# An antibody Fv against a helical face of YgiN

The binder covered a helical surface of the quinol monooxygenase YgiN from Microbacteriaceae, where aliphatic and aromatic side chains lay among polar and charged ones. All structures and outcomes described here were computed, and none was tested experimentally.

Target sequence: MKKVLLAQFTVAPSGAEVVRQLVVEYAHAVRAEKGNRLFAPTTRQDDPNSYLIFEEYENDEAFAVHLSTAHCAAFNAAIAPWIHGGATTLIELVDIESVGGANDSRTLV

Starting Fv: VH: EVKLVESGGGLVQPGGSLSLSCAASGFYFNVYVMTWVRQPPGKALEWLALIRPELAGDTTEYSASVKGRFTISRDNSQSILYLQMNALRAEDSATYYCTREGFGGHSFLYWGQGTTLTVSS VL: DIQMTQSPASLSVSVGETVTITCRATKNIDDNVAWYQQKQGRSPQLLVYAASFLADGVPSRFSGSGSGTQFSLRINSLQSEDFGNYYCQHSDENSSTFGGGTKLEIK

Predicted complex (target, then binder):
């Protein structure tokens, strides 16, 4: 069953440009993972420092592989000084055309 | 704009030493793996060394061709990459490029224009 | 110790032709291959990463393929600006290795 997630974090204004550049380059790396189906970074229209990243992976194993990558570890370490609360929020989602229910958990993007 | 500008090339006698530098701007230098690559005149690209980001402790790796003679280092506060070259030989004559690895790809998206070293008596 | 064997060493072809350059690794490297173009007197430019993903701004006439030990760069409908040198490259967290290069010349 595919793994669908929404990652959220808010960036301090002092890190706005640095984090934006890091997110763009990270997206290229994530999209090159064999098991990634989608990695779509966005920000809120009313707050460009509030990130919402929609992610899809082939299955739970593909997402576990994603979390084990060097680029995932490097990215999360690099943004940590500028994100509020020091960590991202990860919301697990389910496609409404398959099985209902979302799981909310905190982990790495 | 990401920019990498190498400097320090020149003419050196065999057995001599030279230090190259690469000034980086337009990106957060401290989180990227940085790399030196060289190209002798009319020959193929040759990877020389990498240095890992600050959070990974600035650890280094070298190609067998330069290990023990060359030292890669970085100044994370000034965003400068260095290559100290000792015991230079004629076969070290080349254009030296500074480049940055991207996340996840281990590929070199950004290259400097290069600086040329000639080892000649 | 991974070696990358690139072929052919040179090609002489006409504008409008399609060419394929190959790279063979001495062991399985999954999709960890990049391709570069270098025009005379210029720095290399990334064309392809992760075997098949085009770098931003690279024309769609370029394509990369392969996995494991065999990799290819294909250039459809060669343009005059495509002449130059091409390199494959494998890299991991500890080292990098370039192929020997392919010189692409106008016939």
């Amino acid at each position: 069953m595919k793994k669908v997630l929404l990652a959220q974090f808010t960036v301090a204004p002092s890190g706005a440009e640095v984090v934006r550049q890091l997110v763009v380059e990270y997206a290229h790396a994530v999209r090159a993972e064999k098991g990634n189906r989608l990695f779509a970074p966005t920000t809120r229209q009313d707050d460009p420092n509030s990130y919402l990243i929609f992610e899809e992976y082939e299955n739970d194993e593909a997402f576990a592989v994603h979390l084990s990558t060097a680029h995932c570890a490097a990215f999360n370490a690099a943004i940590a000084p500028w994100i509020h609360g020091g960590a991202t929020t990860l919301i697990e989602l389910v496609d409404i055309e398959s099985v209902g229910g979302a799981n909310d958990s905190r982990t790495l993007v | 704009e990401v920019k990498l500008v190498e400097s320090g090339g020149g003419l050196v006698q065999p057995g001599g030493s030279l230090s190259l530098s690469c000034a980086a701007s337009g990106f957060y230098f401290n989180v990227y793996v940085m790399t030196w690559v060289r190209q002798p005149p009319g020959k193929a690209l040759e990877w020389l060394a990498l240095i890992r980001p600050e959070l990974a402790g600035d650890t280094t790796e070298y190609s067998a061709s330069v290990k023990g003679r060359f030292t890669i280092s970085r100044d994370n506060s000034q965003s400068i990459l260095y290559l100290q070259m000792n015991a230079l030989r004629a076969e070290d004559s080349a254009t030296y490029y500074c480049t940055r690895e991207g996340f996840g790809g281990h590929s070199f998206l950004y290259w400097g224009q290069g600086t040329t070293l000639t080892v000649s008596s | 110790d991974i070696q990358m064997t690139q072929s052919p060493a040179s090609l002489s072809v006409s504008v409008g032709e399609t060419v394929t350059i190959t790279c063979r690794a001495t062991k399985n490297i999954d999709d960890n291959v990049a391709w570069y173009q270098q025009k005379q007197g210029r720095s290399p430019q990334l064309l392809v990463y992760a075997a098949s993903f085009l770098a931003d701004g690279v024309p769609s006439r370029f394509s990369g393929s392969g996995s494991g030990t065999q990799f290819s760069l294909r250039i459809n409908s060669l343009q005059s600006e495509d002449f130059g040198n091409y390199y494959c490259q494998h890299s991991d967290e500890n080292s990098s290795t370039f192929g020997g290069g392919t010189k692409l010349e106008i016939k």

Residues were numbered sequentially along each chain, not by an antibody convention. Each step was compared with the parent sequence, meaning the best design up to that point.

## The heavy-chain and light-chain loops

Step 1 made heavy-chain R100N in CDR-H3, where Arg100 formed a salt bridge with target Glu25. The variant was predicted to associate far less readily than the parent sequence. It could not be placed reliably on the target, probably because short, neutral asparagine could not replace the charge pairing.

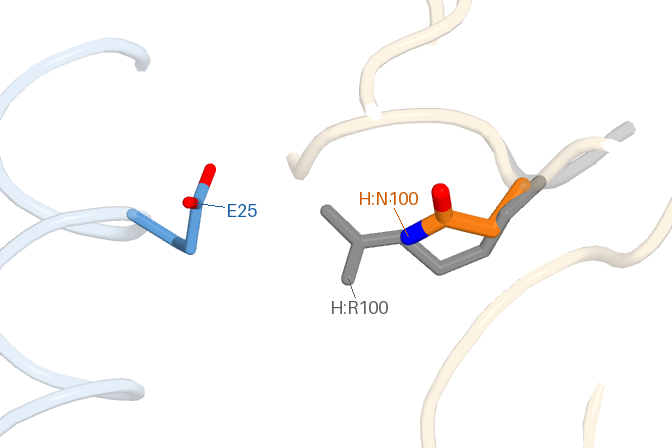
Heavy-chain R100N near target Glu25, with the old side chain gray, the new one orange and target residues blue. Dashes in these pictures mark polar contacts in a single prediction; the discussion ignores those that don't recur across predictions.

In step 2, heavy-chain E54Q changed a CDR-H2 glutamate with no persistent target contact. The mutation roughly preserved predicted binding. Gln54 also stayed clear of the target, suggesting that this charge mattered little, and the parent sequence was retained.

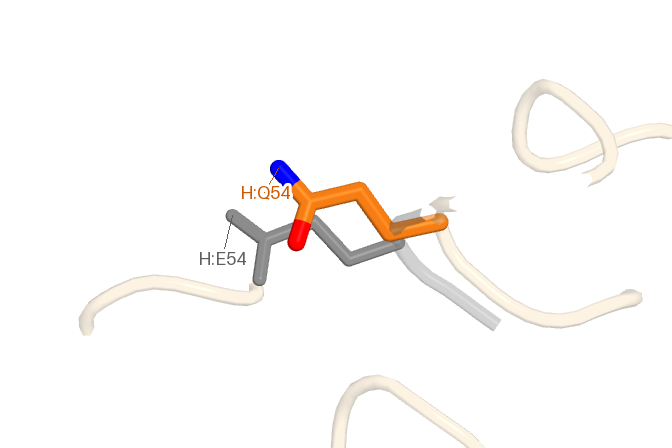
Heavy-chain E54Q, with no target residue near enough to draw.

Step 3, heavy-chain F103N, replaced a CDR-H3 ring that rested against target Leu22, Glu25, Tyr26, His71 and Ala74. It made predicted binding far weaker, leaving no dependable model of the complex. A small polar amide presumably could not fill this largely nonpolar patch.

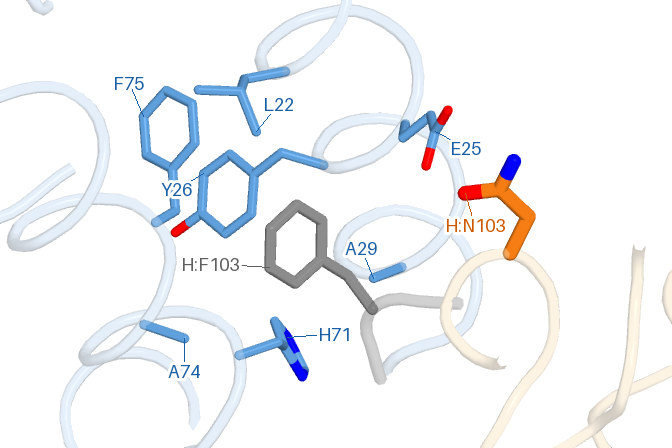
Heavy-chain F103N, overlaid on the parent pose, with target Leu22, Glu25, Tyr26, Ala29, His71, Ala74 and Phe75.

Light-chain Phe53 in CDR-L2 lay against target Arg31 and Ala32 until step 4 introduced F53D. For predicted binding, this was highly detrimental, and the Fv's position became uncertain. Although aspartate might have paired with Arg31, the site appeared to prefer a broad nonpolar face.

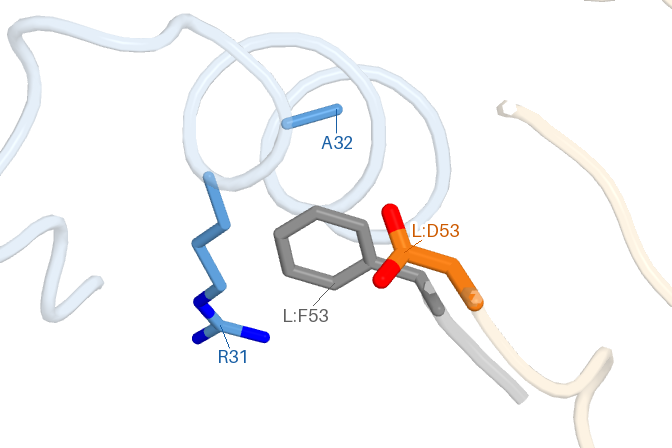
Light-chain F53D beside target Arg31 and Ala32.

## CDR-H1 and the surroundings of target Glu25

Step 5 introduced heavy-chain N30G at a CDR-H1 residue without lasting target contact. With it, the binder was expected to fall far short of the parent sequence, and no clear binding mode emerged. Contacts did not explain this, although glycine may have made the loop too flexible.

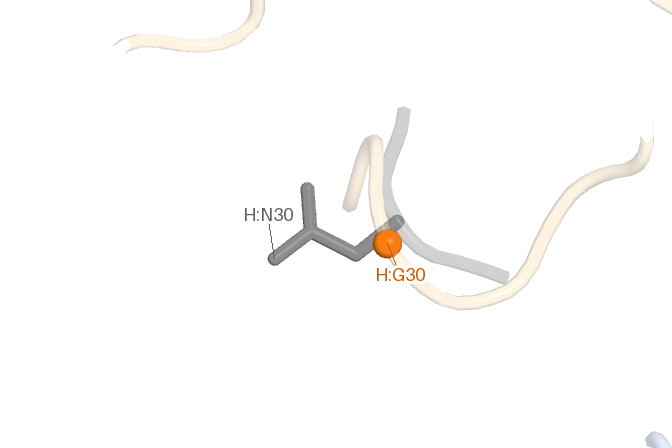
Heavy-chain N30G, with no target residue within drawing range.

Step 6, heavy-chain Y32L, removed a tyrosine that leaned on target Leu22 and Glu25 and hydrogen-bonded to the latter. The variant was modelled as associating much less readily than the parent sequence, with no trustworthy placement. Leucine kept the hydrophobicity but probably lacked the reach and flat shape of the phenolic ring.

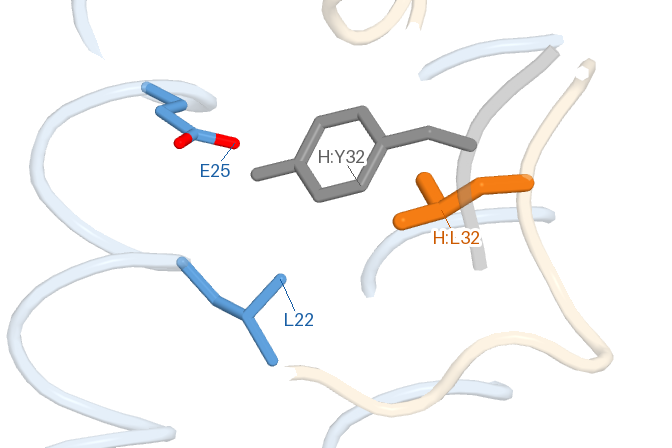
Heavy-chain Y32L beside target Leu22 and Glu25.

Step 7 changed heavy-chain Arg100, the salt-bridge partner of target Glu25, through R100D. The mutation greatly loosened predicted binding, and the complex was again poorly defined. Aspartate removed the favorable pairing and may also have repelled the glutamate.

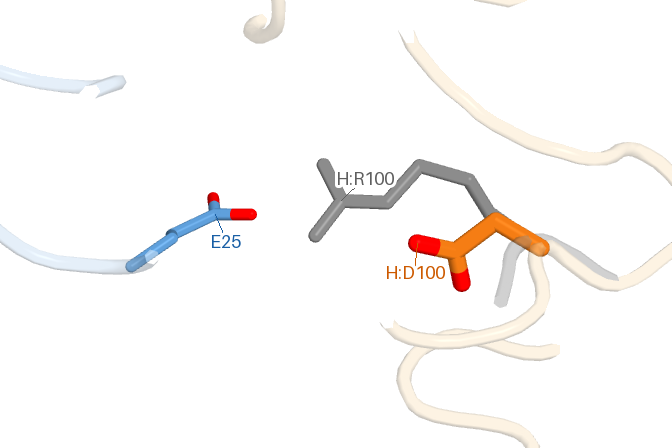
Heavy-chain R100D, overlaid on the parent pose, with target Glu25.

In step 8, heavy-chain Y32V replaced the tyrosine contacting target Leu22 and Glu25. It made computed binding much weaker, without a convincing pose. Together with the leucine result, this suggested that a smaller aliphatic side chain could not stand in for the ring.

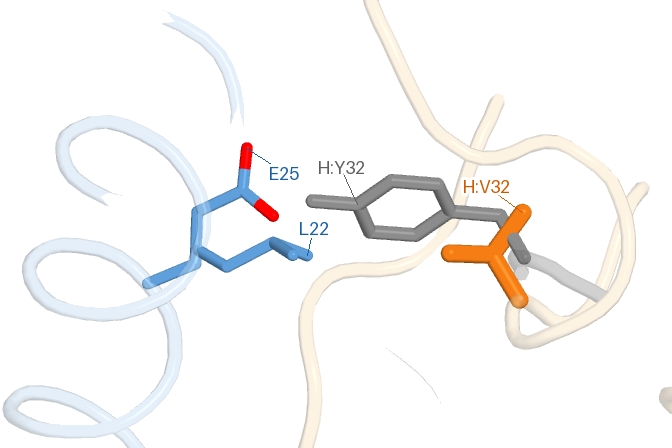
Heavy-chain Y32V beside target Leu22 and Glu25.

Step 9 combined heavy-chain F27Y with light-chain Y49R. Heavy-chain Phe27 grazed target Gln21, while the light-chain framework residue Tyr49 brushed target His28 and Ala32. The pair was strongly detrimental to predicted binding and left the docking unresolved. Either the added hydroxyl or the new positive charge could have been responsible, since neither was tested alone.

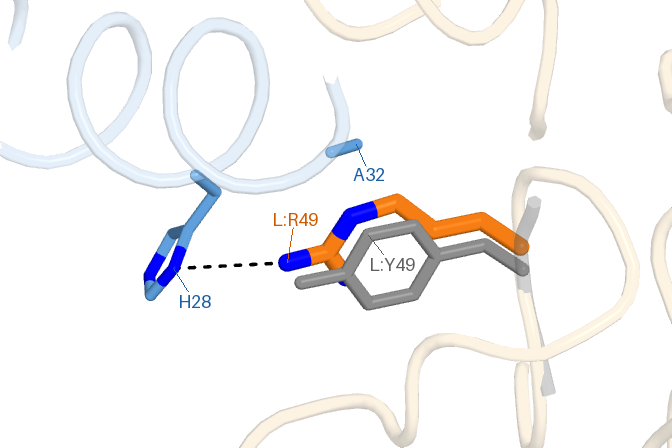
Light-chain Y49R near target His28 and Ala32.

## CDR-H3 facing target Gln21 and Glu25

Step 10 made heavy-chain E101R, reversing the charge of a CDR-H3 residue that had no stable target contact. With this mutation, the binder was expected to outbind the parent sequence by a wide margin, and it became the new parent.

Heavy-chain Arg101 touched target Glu25 only lightly, but its neighbors gained contacts. Heavy-chain Arg100 hydrogen-bonded to target Gln21, and heavy-chain Phe103 added packing against target Phe75 and a backbone hydrogen bond to Glu25. Heavy-chain Tyr32 lost its hydrogen bond to Glu25, which was therefore apparently dispensable. Exchanging a negative charge for a positive one near the target glutamate plausibly helped the loop settle.

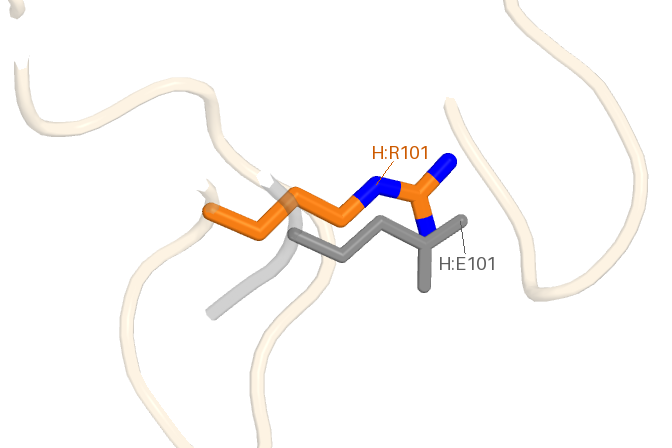
Heavy-chain E101R, shown without target residues because none lay close enough to draw.

Step 11 paired heavy-chain F27Y and R100S. Phe27 skimmed target Gln21, while Arg100 held both Gln21 and Glu25. The variant was predicted to associate far less readily than the parent sequence.

Heavy-chain Tyr27 kept the marginal contact, but Ser100 made no consistent one, and the heavy-chain Gly26 backbone lost its hydrogen bond to target Gln21. Heavy-chain Tyr32 regained its packing and hydrogen bond with Glu25, and heavy-chain Tyr110 bonded to Gln21. These gains apparently could not replace the salt bridge, although F27Y may also have contributed to the decline.

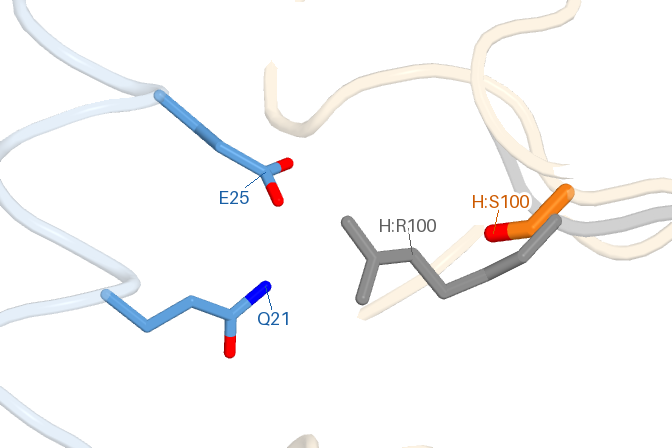
Heavy-chain R100S near target Gln21 and Glu25.

## CDR-H1 beside target Val18

Step 12, heavy-chain Y28L, altered a tyrosine that sat against target Val18 and, in the starting design, had also reached Trp82. The mutation tightened predicted binding and was carried forward. Leu28 kept the Val18 contact, while heavy-chain Arg100 lost its hydrogen bond to target Gln21. No new contact accounted for the gain, though a compact aliphatic side chain may have fitted the valine better.

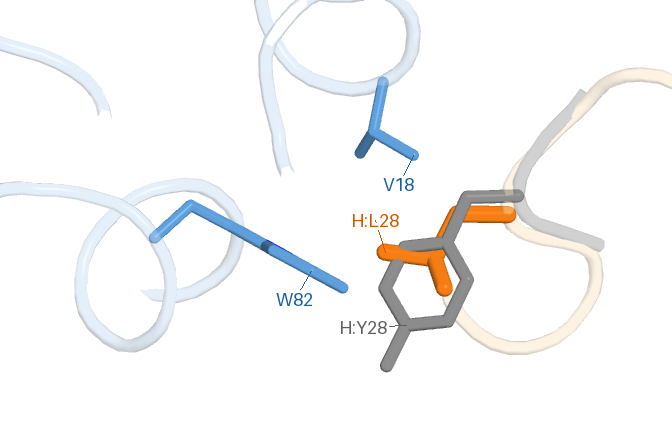
Heavy-chain Y28L near target Val18 and Trp82.

Step 13 introduced heavy-chain F27K and L28N, replacing the residues that grazed target Gln21 and covered Val18, respectively. Together they made predicted binding far weaker, and no reliable arrangement was found. Asparagine probably suited the valine poorly, and lysine may have disturbed the loop's own packing, but the effects were not separated.

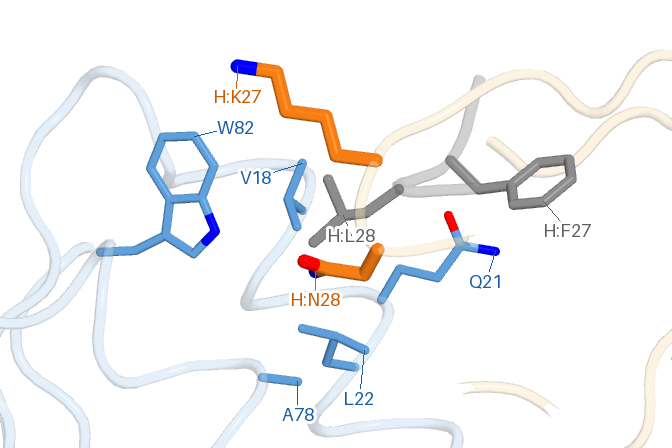
Heavy-chain L28N and F27K with target Val18, Gln21, Leu22, Ala78 and Trp82.

## CDR-H3 and CDR-L2 around target His28

Step 14 combined heavy-chain G105L with light-chain A55N, at positions that both lacked sustained target contact. For predicted binding the pair was beneficial, and both entered the parent sequence. Heavy-chain Leu105 settled against target His28 and Ala29, whereas light-chain Asn55 remained out of contact and heavy-chain Phe103 lost a contact with target Ala78. The leucine's added nonpolar surface was the likelier cause, although no variant isolated it.

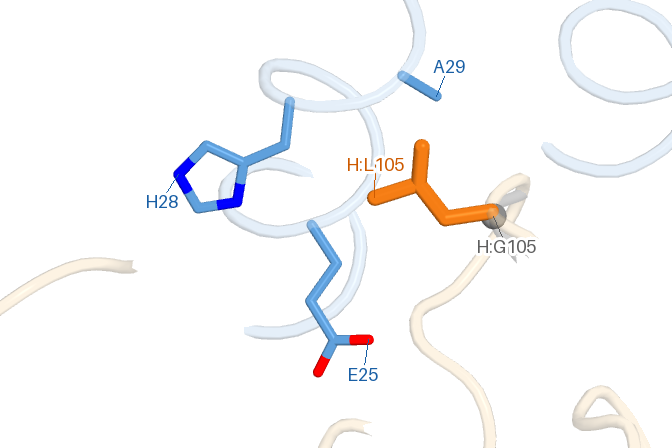
Heavy-chain G105L with target Glu25, His28 and Ala29.

Step 15 repeated heavy-chain R100N in this background, where Arg100 still paired with target Glu25. The binder was expected to underperform the parent sequence severely, and it had no well-defined pose. Neither the neighboring Arg101 nor the other retained mutations appeared able to compensate for the salt bridge.

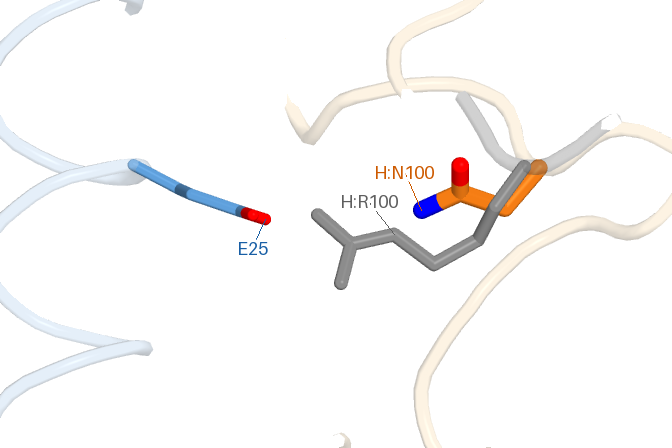
Heavy-chain R100N in the later background, with target Glu25.

Step 16 joined heavy-chain R100Y and L105V, changing the partner of target Glu25 and the leucine against His28 and Ala29. The variant was computed to associate much less readily than the parent sequence and could not be positioned with confidence. Loss of the arginine could have sufficed, given the other mutations there, so the effect of the shorter valine remained unknown.

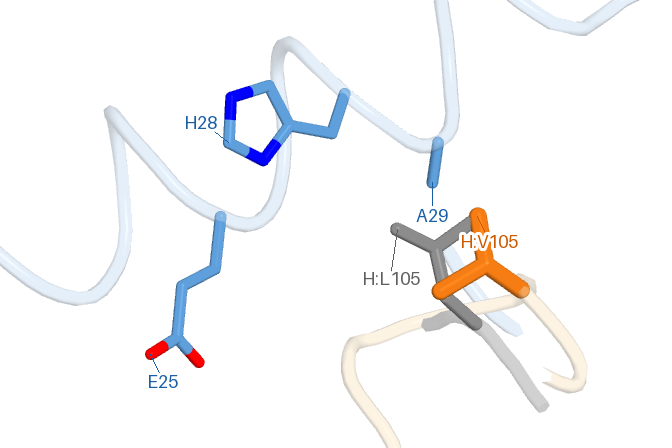
Heavy-chain L105V with target Glu25, His28 and Ala29.

## The interface as a whole

The best design came from step 14 and carried heavy-chain Y28L, E101R and G105L with light-chain A55N. Its interface was modelled with confidence, and its predicted binding far exceeded that of the starting Fv.

Final Fv: VH: EVKLVESGGGLVQPGGSLSLSCAASGFLFNVYVMTWVRQPPGKALEWLALIRPELAGDTTEYSASVKGRFTISRDNSQSILYLQMNALRAEDSATYYCTRRGFGLHSFLYWGQGTTLTVSS VL: DIQMTQSPASLSVSVGETVTITCRATKNIDDNVAWYQQKQGRSPQLLVYAASFLNDGVPSRFSGSGSGTQFSLRINSLQSEDFGNYYCQHSDENSSTFGGGTKLEIK

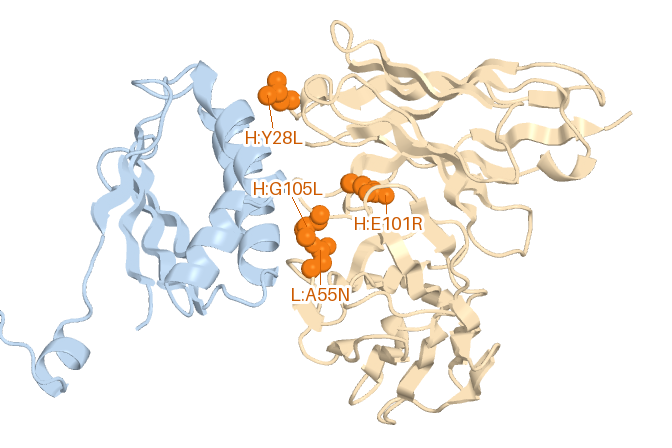
The whole final complex, with the target pale blue, the binder pale orange and side chains differing from the start as orange spheres.

The predictions favored an interface centered on target Glu25, with heavy-chain Arg100 supplying the salt bridge and arginine preferred over glutamate at heavy-chain position 101. Around this center they favored aromatic rings: heavy-chain Phe103 against target Leu22, Glu25, Tyr26, Ala74 and Phe75, heavy-chain Tyr32 against Leu22, and light-chain Phe53 against Arg31 and Ala32. Leucine suited heavy-chain position 28 beside target Val18 and probably position 105 beside His28 and Ala29. Further contacts, not probed individually, included hydrogen bonds from the heavy-chain Gly26 backbone to target Gln21 and from light-chain Asp56 to target His28.

The predictions disfavored neutral or acidic replacements for heavy-chain Arg100, small polar or acidic residues in place of heavy-chain Phe103 or light-chain Phe53, and smaller aliphatic ones in place of heavy-chain Tyr32. They also argued against glycine at heavy-chain position 30, even though that position made no lasting contact with the target.